The target is the cysteine desulfuration protein SufE from Alkalimonas.

Target sequence: MLFRLASTIDLTAEALRQVEQSLPELAQQGHWQERYRRLMQLAKQLPVIPEEHRPTSALIDGCESRAWLMHYHDGATDKHYFLFESDARIVKALLAVLLCQINGMSTEELKSTKLEQCLQRLHLTQHLSQSRARGLTAVIQRLKKIQSS

Starting antibody Fv, with heavy (H:) and light (L:) chains each numbered sequentially: VH: DVQLQESGPSLVKPSQTLSLTCSVTGDSVYYGLWSWIRKFPGNRLEYMGYVYLRGITSYNPSLKSRISITRDTSKNQYYLDLNSVTTEDTATYYCANTTSNYWGQGTLVTVSA VL: DIVLTQSPATLSVTPGNSVSLSCRASQSVSNNLHWYQQKSHESPRLLIKYASQSVSGIPSRFSGSGSGTDFTLSINSVETEDFGMYFCQQTMGRISTFGGGTKLEIK

Predicted starting complex, target first:
Amino acid sequence: MLFRLASTIDLTAEALRQVEQSLPELAQQGHWQERYRRLMQLAKQLPVIPEEHRPTSALIDGCESRAWLMHYHDGATDKHYFLFESDARIVKALLAVLLCQINGMSTEELKSTKLEQCLQRLHLTQHLSQSRARGLTAVIQRLKKIQSS
Amino acid sequence: DVQLQESGPSLVKPSQTLSLTCSVTGDSVYYGLWSWIRKFPGNRLEYMGYVYLRGITSYNPSLKSRISITRDTSKNQYYLDLNSVTTEDTATYYCANTTSNYWGQGTLVTVSA
Amino acid sequence: DIVLTQSPATLSVTPGNSVSLSCRASQSVSNNLHWYQQKSHESPRLLIKYASQSVSGIPSRFSGSGSGTDFTLSINSVETEDFGMYFCQQTMGRISTFGGGTKLEIK
Repeated sequence: MLFRLASTIDLTAEALRQVEQSLPELAQQGHWQERYRRLMQLAKQLPVIPEEHRPTSALIDGCESRAWLMHYHDGATDKHYFLFESDARIVKALLAVLLCQINGMSTEELKSTKLEQCLQRLHLTQHLSQSRARGLTAVIQRLKKIQSS
Repeated sequence: DVQLQESGPSLVKPSQTLSLTCSVTGDSVYYGLWSWIRKFPGNRLEYMGYVYLRGITSYNPSLKSRISITRDTSKNQYYLDLNSVTTEDTATYYCANTTSNYWGQGTLVTVSA
Repeated sequence: DIVLTQSPATLSVTPGNSVSLSCRASQSVSNNLHWYQQKSHESPRLLIKYASQSVSGIPSRFSGSGSGTDFTLSINSVETEDFGMYFCQQTMGRISTFGGGTKLEIK
């Protein structure tokens, strides 16, 4: 299948809506291992972006597991869209949880969002390895730069 | 410190819509499950529903056609609308985030002609 | 819907004695069951979360046990401030539900 940016944005947005619909049940789950297991299953539904279609600038450097973040601002509608990838499935899954909460936001909505709270309230950062936590932090810092621009 | 405060009418006539506001300070209504729960005169609790993130809702099936829970993040408030009330809807209404263990003080609403 | 059945409906006890309150679910809720106390004219107070986990600020005389469908709240050496209503809540299903309650009263 040929890579088409607009179609990939739409497929990713739909997959992120599915992730968002699952978050209330995830938030109420008492067993943290079950939360991660369900999260990993949801991540299987995310579009795969072939490496040849990932701009060099999308790479989030400084992580053992590579992560990519692509950002698109539709100026006509004032909506912000994201594409993302990672070599680590759990990192990609956590990015999906984070990004499902902000994908399609206006600039004003995005600026007012507390990105760390998007994951902390689901208790998803407490059981990460240091490598995975650093990778996730690096993506959050990239998102903070987008919030301030 | 997080505080939840219910406000709205204490008396509603049958067939009207019961509308309540929960004002939240110390936390954002965007994050978490923001719920309405009511206690009937016989000390029975009923979970009515919640609103989550961008407007995901889940409602008690016994209320599905009559209930709406919405929010306004700019005012940091969320709302209950319960349509077509009867005397059986007389209860103390609580706003709550049970996952974070936040509760309002409750407001008694009487449905009477 | 997941139905929670609490028993007994009313429990009379002399202060200093210990009691156990039962909550039974119509289907498994795993550990997603929580216990509340409600005194007259007060909001519900969370006592035990996830079947057996302690809650900050709650006296240690309150403890919970059980998993799946059968759950117990134990109050060791009941004090006069413990009288009131007790509810269980499940958070396993698509929508949460409460049990019918147990009234704890002085004998």

All structures and binding effects here are computed predictions, not measurements.

Q: How does predicted binding shift, if at all, in a first trial pairing H:Y30R with H:Y50E?

A: It shifts far downward, and the starting design remains the reference. H:Tyr30 hydrogen-bonds to the backbone of target Gln101 and rests against target Met105, while H:Tyr50 lies against target Pro24. With both rings replaced by charged side chains, the complex cannot be modelled reliably. Glutamate may be a poor neighbour for the nonpolar proline, but this trial cannot separate the edits.

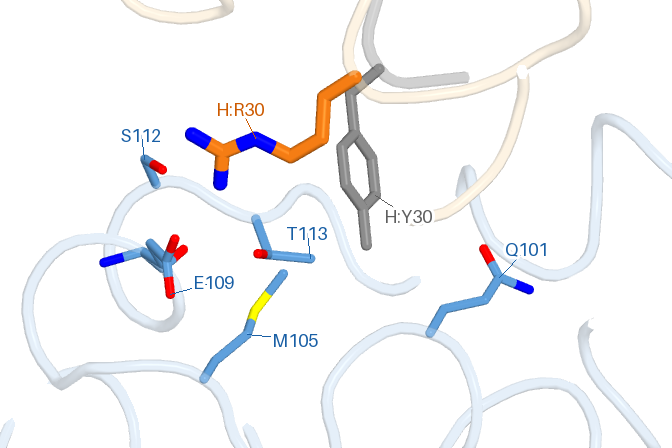
H:Y30R, laid onto the earlier pose near target Gln101 and Met105, with the old side chain gray, the new one orange and target residues blue. The close-ups each come from a single predicted structure, whose polar contacts are dashed; the discussion ignores those that don't recur across predictions.

Q: Is the L:R94S variant predicted to bind more strongly?

A: No, it appears comparable, so the reference stays. Neither arginine nor serine at this CDR-L3 position keeps steady contact with the target, which probably explains why size and charge matter little here.

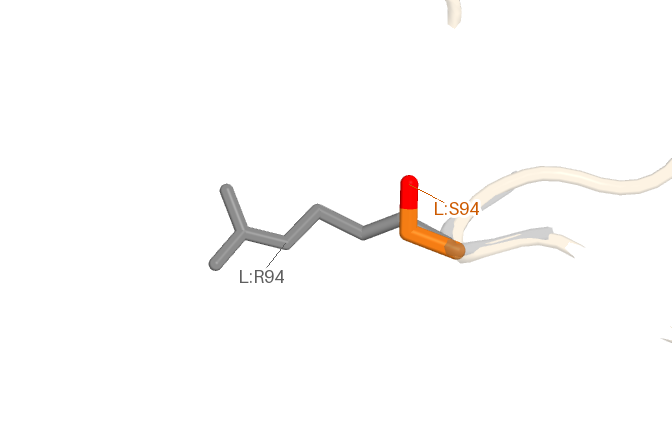
L:R94S, with no target residue close enough to be drawn.

Q: Do H:Y52F and H:S100E together damage the predicted interface?

A: No, they likely benefit binding, and both carry forward into a new reference. H:Phe52 keeps the tyrosine's contacts with target Leu23 and Pro24, a nonpolar helical patch that seems to need no hydroxyl. In CDR-H3, H:Ser100 has no steady partner, whereas H:Glu100 leans against target Arg121, a favourable pairing of charges although no salt bridge is modelled.

Elsewhere, H:Tyr31 gains contact with target Cys118, and H:Arg54 reaches target Met105 but trades its salt bridge to target Glu20 for simple contact. H:Tyr30 loses its hydrogen bond. Neither edit can take the credit alone.

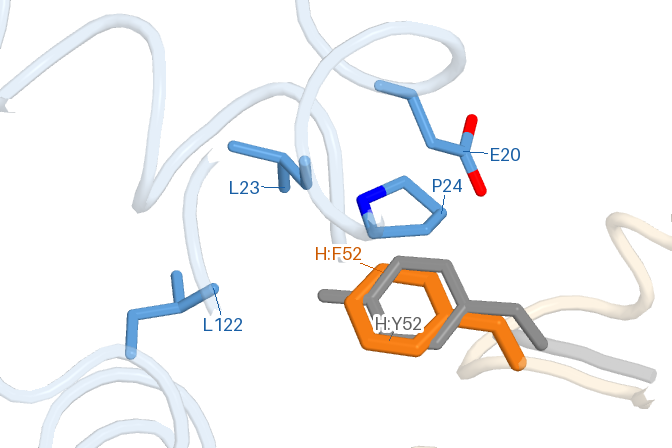
H:Y52F beside target Leu23 and Pro24.

Q: Which way, if either, does predicted binding move with H:T99V and L:M92G?

A: It stays about level, and the reference is unchanged. H:Thr99 only grazes target Ala27, Gln28 and His123, and the similarly shaped valine still grazes Ala27 and Gln28. Neither L:Met92 nor L:Gly92 steadily engages the target, so there is probably little to lose.

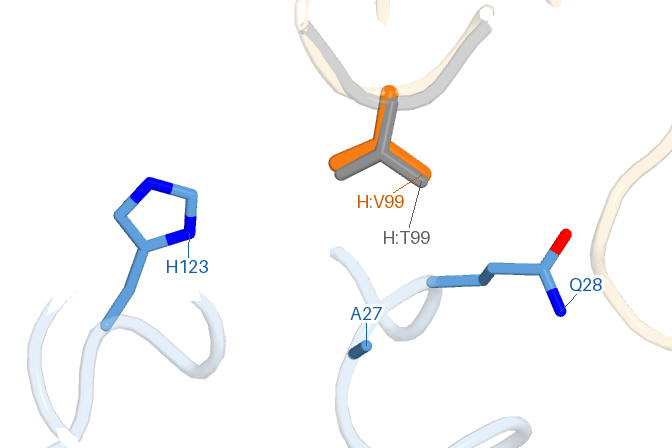
H:T99V near target Ala27, Gln28 and His123.

Q: Is L:N32Y expected to strengthen binding?

A: No, predicted binding is far weaker, and the edit is dropped. L:Asn32, in CDR-L1, hydrogen-bonds to the backbone of Gly30 in a target loop. The tyrosine variant has no dependable modelled placement. A short amide suits a close approach to exposed backbone, and a bulky ring plausibly breaks that bond and crowds the loop.

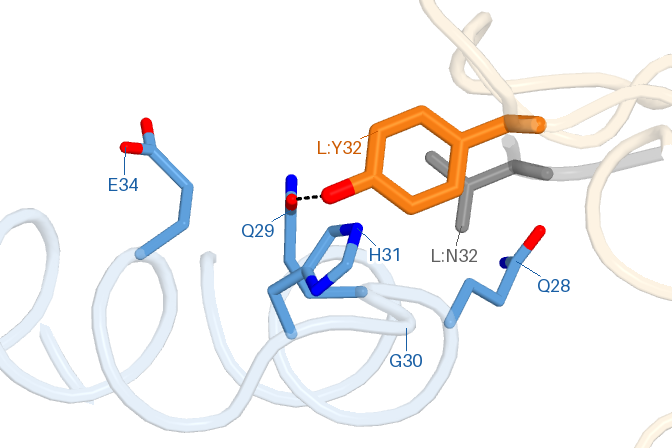
L:N32Y beside target Gln29, Gly30 and His31.

Q: Would combining H:G32D with L:Y50F harm the modelled interface?

A: Yes, binding likely suffers, and the reference stands. H:Gly32 merely brushes target Arg121, while H:Asp32 forms a salt bridge with it, though H:Glu100 loses its own contact there. In CDR-L2, L:Phe50 stays against target Gly30 but lacks the tyrosine's hydrogen bond to the backbone of target Gln28.

Losing that hydroxyl may be the cost, or the aspartate may strain a loop that favours glycine. Either way, the new salt bridge does not rescue the pair, even with the bridge between H:Arg54 and target Glu20 restored.

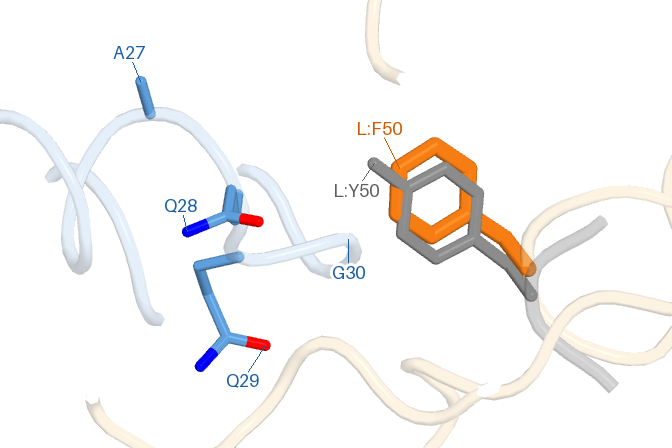
L:Y50F beside target Gln28 and Gly30.

Q: What happens to predicted binding with H:Y31R and H:R54G?

A: It falls sharply, and neither edit is kept. H:Tyr31 lies against target Lys114, Gln117 and Cys118, with hydrogen bonds to the backbone of Lys114 and, through its own backbone, to Arg121. H:Arg54 stretches across target Glu20, Gln101 and Met105 and bonds to the backbone of target Cys100 and Asn103.

The variant yields no trustworthy complex. Glycine cannot replace the arginine's reach, and H:Arg31 would bring positive charge close to target Lys114 and Arg121. Either could be responsible.

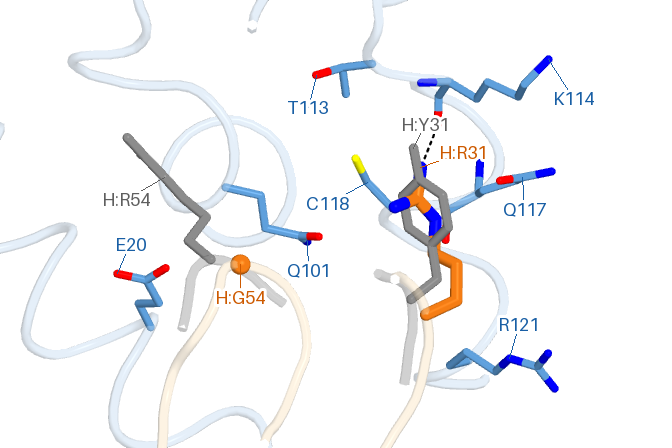
H:Y31R and H:R54G, with target Glu20, Gln101, Lys114, Gln117 and Arg121.

Q: Does H:Y31A give stronger predicted binding?

A: No, it appears to bind more weakly, so the reference keeps its tyrosine. H:Ala31 touches target Gln117 and Arg121 but gives up the hydrogen bonds and the contacts with target Lys114 and Cys118. H:Arg54 regains its salt bridge to target Glu20 without making up the loss. This lone edit suggests that the site rewards a large ring with a polar tip.

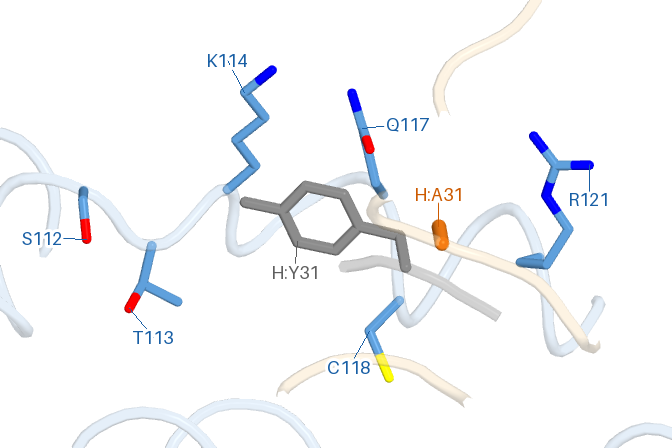
H:Y31A near target Lys114, Gln117, Cys118 and Arg121.

Q: Is H:F52D expected to damage the interface?

A: Yes, binding likely suffers badly, and the edit is set aside. H:Phe52 covers target Leu23 and Pro24, while the aspartate variant cannot be placed with any certainty. Both tyrosine and phenylalanine are accommodated here, so the patch probably needs a broad nonpolar face. A small carboxylate offers none and is costly to shield from water.

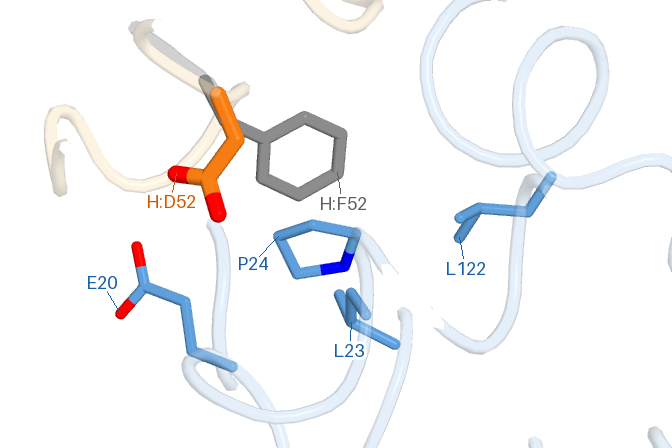
H:F52D, laid onto the earlier pose, near target Leu23 and Pro24.

Q: Does predicted binding shift with H:W34Y, and if so, which way?

A: It shifts upward, and the variant becomes the reference. H:Trp34, in CDR-H1, only skims target Arg121, and H:Tyr34 has no steady target contact, so direct contacts do not explain the gain.

The additions come in CDR-H2, where H:Phe52 reaches target Ala27, H:Leu53 meets target Leu23, and H:Ile56 meets target Pro24. Meanwhile, H:Glu100 leaves target Arg121. The smaller ring may let the neighbouring loop settle more snugly on the nonpolar patch.

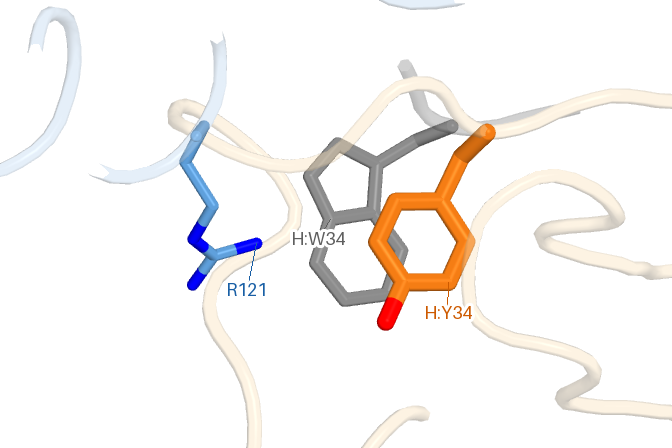
H:W34Y, with target Arg121.

Q: Is the H:T99S variant predicted to bind more tightly?

A: No, it appears comparable, and threonine stays. H:Thr99 brushes target Ala27 and Gln28, and serine brushes only Gln28. Together with the earlier valine, this suggests that small side chains are largely interchangeable at this fringe position.

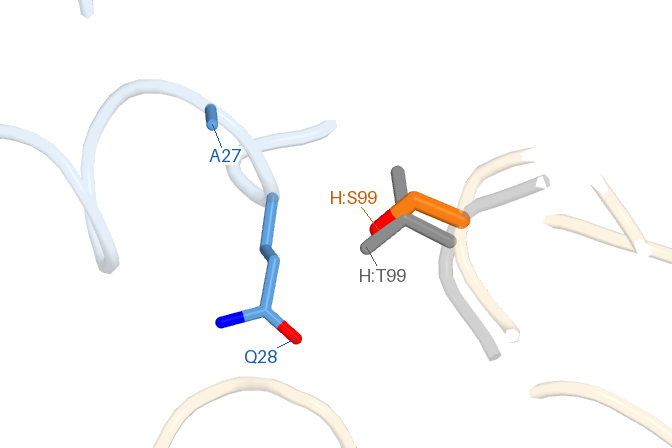
H:T99S near target Ala27 and Gln28.

Q: Does H:S28D hurt the predicted interface?

A: No, binding likely holds about level, and the reference is unchanged. H:Ser28 makes only glancing contact with target Arg121, whereas H:Asp28 forms a salt bridge with target Lys114. H:Phe52 also picks up target Leu122. The charge pair may bring no clear gain because it barely repays the water that both groups must shed.

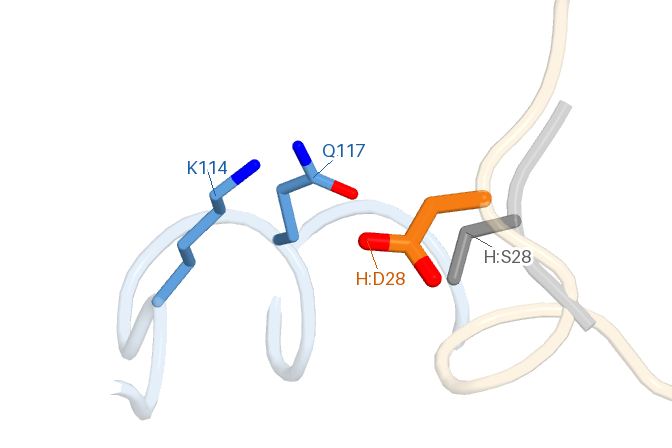
H:S28D near target Lys114 and Gln117.

Q: How does predicted binding respond to H:D27W with L:N31S?

A: It drops steeply, so both edits are discarded. H:Asp27 forms a salt bridge with target Arg121, which tryptophan can only lie against. L:Asn31 rests on target His31, while the shorter serine scarcely reaches it, and neighbouring L:Ser30 loses its hydrogen bond to that histidine.

A new hydrogen bond from H:Glu100 to target His123 does not compensate. Both heavy and light chains give up polar interactions, and the cost cannot be assigned to one edit.

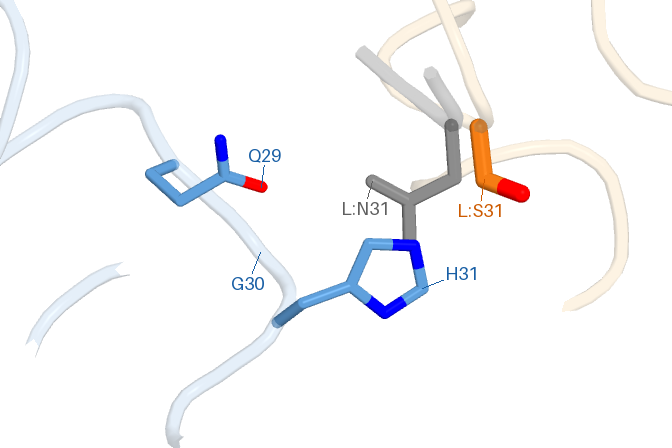
L:N31S beside target Gly30 and His31.

Q: Is H:Y30I expected to improve binding?

A: No, it appears comparable, and the edit is not kept. In the current reference, H:Tyr30 only grazes target Met105, and isoleucine has no steady partner. The ring seems dispensable here, though that does not show whether arginine was tolerated in the first trial.

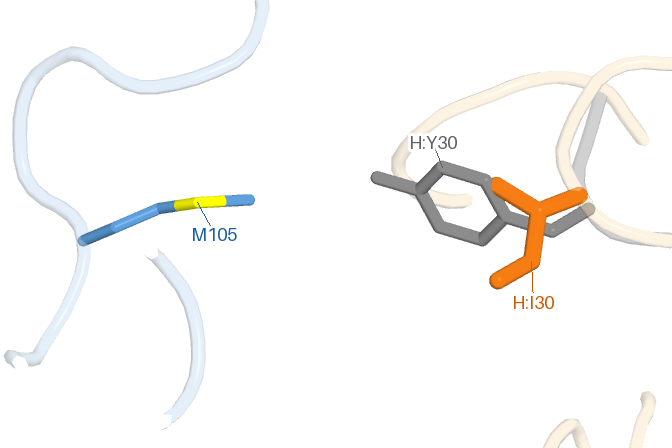
H:Y30I near target Met105.

The best design overall carries H:W34Y, H:Y52F and H:S100E. It is predicted to bind far better than the start, with a confidently modelled interface.

Final sequence: VH: DVQLQESGPSLVKPSQTLSLTCSVTGDSVYYGLYSWIRKFPGNRLEYMGYVFLRGITSYNPSLKSRISITRDTSKNQYYLDLNSVTTEDTATYYCANTTENYWGQGTLVTVSA VL: DIVLTQSPATLSVTPGNSVSLSCRASQSVSNNLHWYQQKSHESPRLLIKYASQSVSGIPSRFSGSGSGTDFTLSINSVETEDFGMYFCQQTMGRISTFGGGTKLEIK

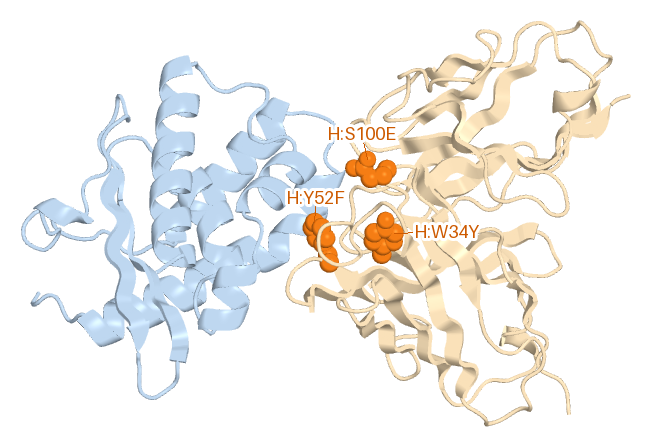
The whole final complex, with the target pale blue, the binder pale orange and side chains that differ from the start as orange spheres.

For this target, the predictions favor nonpolar cover over its Leu23, Pro24 and Ala27, supplied by an aromatic H:Phe52 along with H:Leu33, H:Tyr50, H:Leu53 and H:Ile56. Behind that contact, they prefer H:Tyr34 to tryptophan. They also favor the ring of H:Tyr31 against target Lys114 and Gln117, and a compact L:Asn32 bonding to the backbone of target Gly30.

On evidence from paired edits only, the predictions support keeping acidic H:Asp27 at target Arg121, long H:Arg54 at the backbone of target Cys100 and Asn103, polar L:Asn31 at target His31, and the hydroxyl of L:Tyr50 at target Gln28. The small contacts, or lack of them, at H:28, H:30, H:99, L:92 and L:94 leave room for variation. The predictions disfavor charge on the nonpolar patch, bulk at L:32 and trimming H:Tyr31, and an added salt bridge is no guarantee of a gain.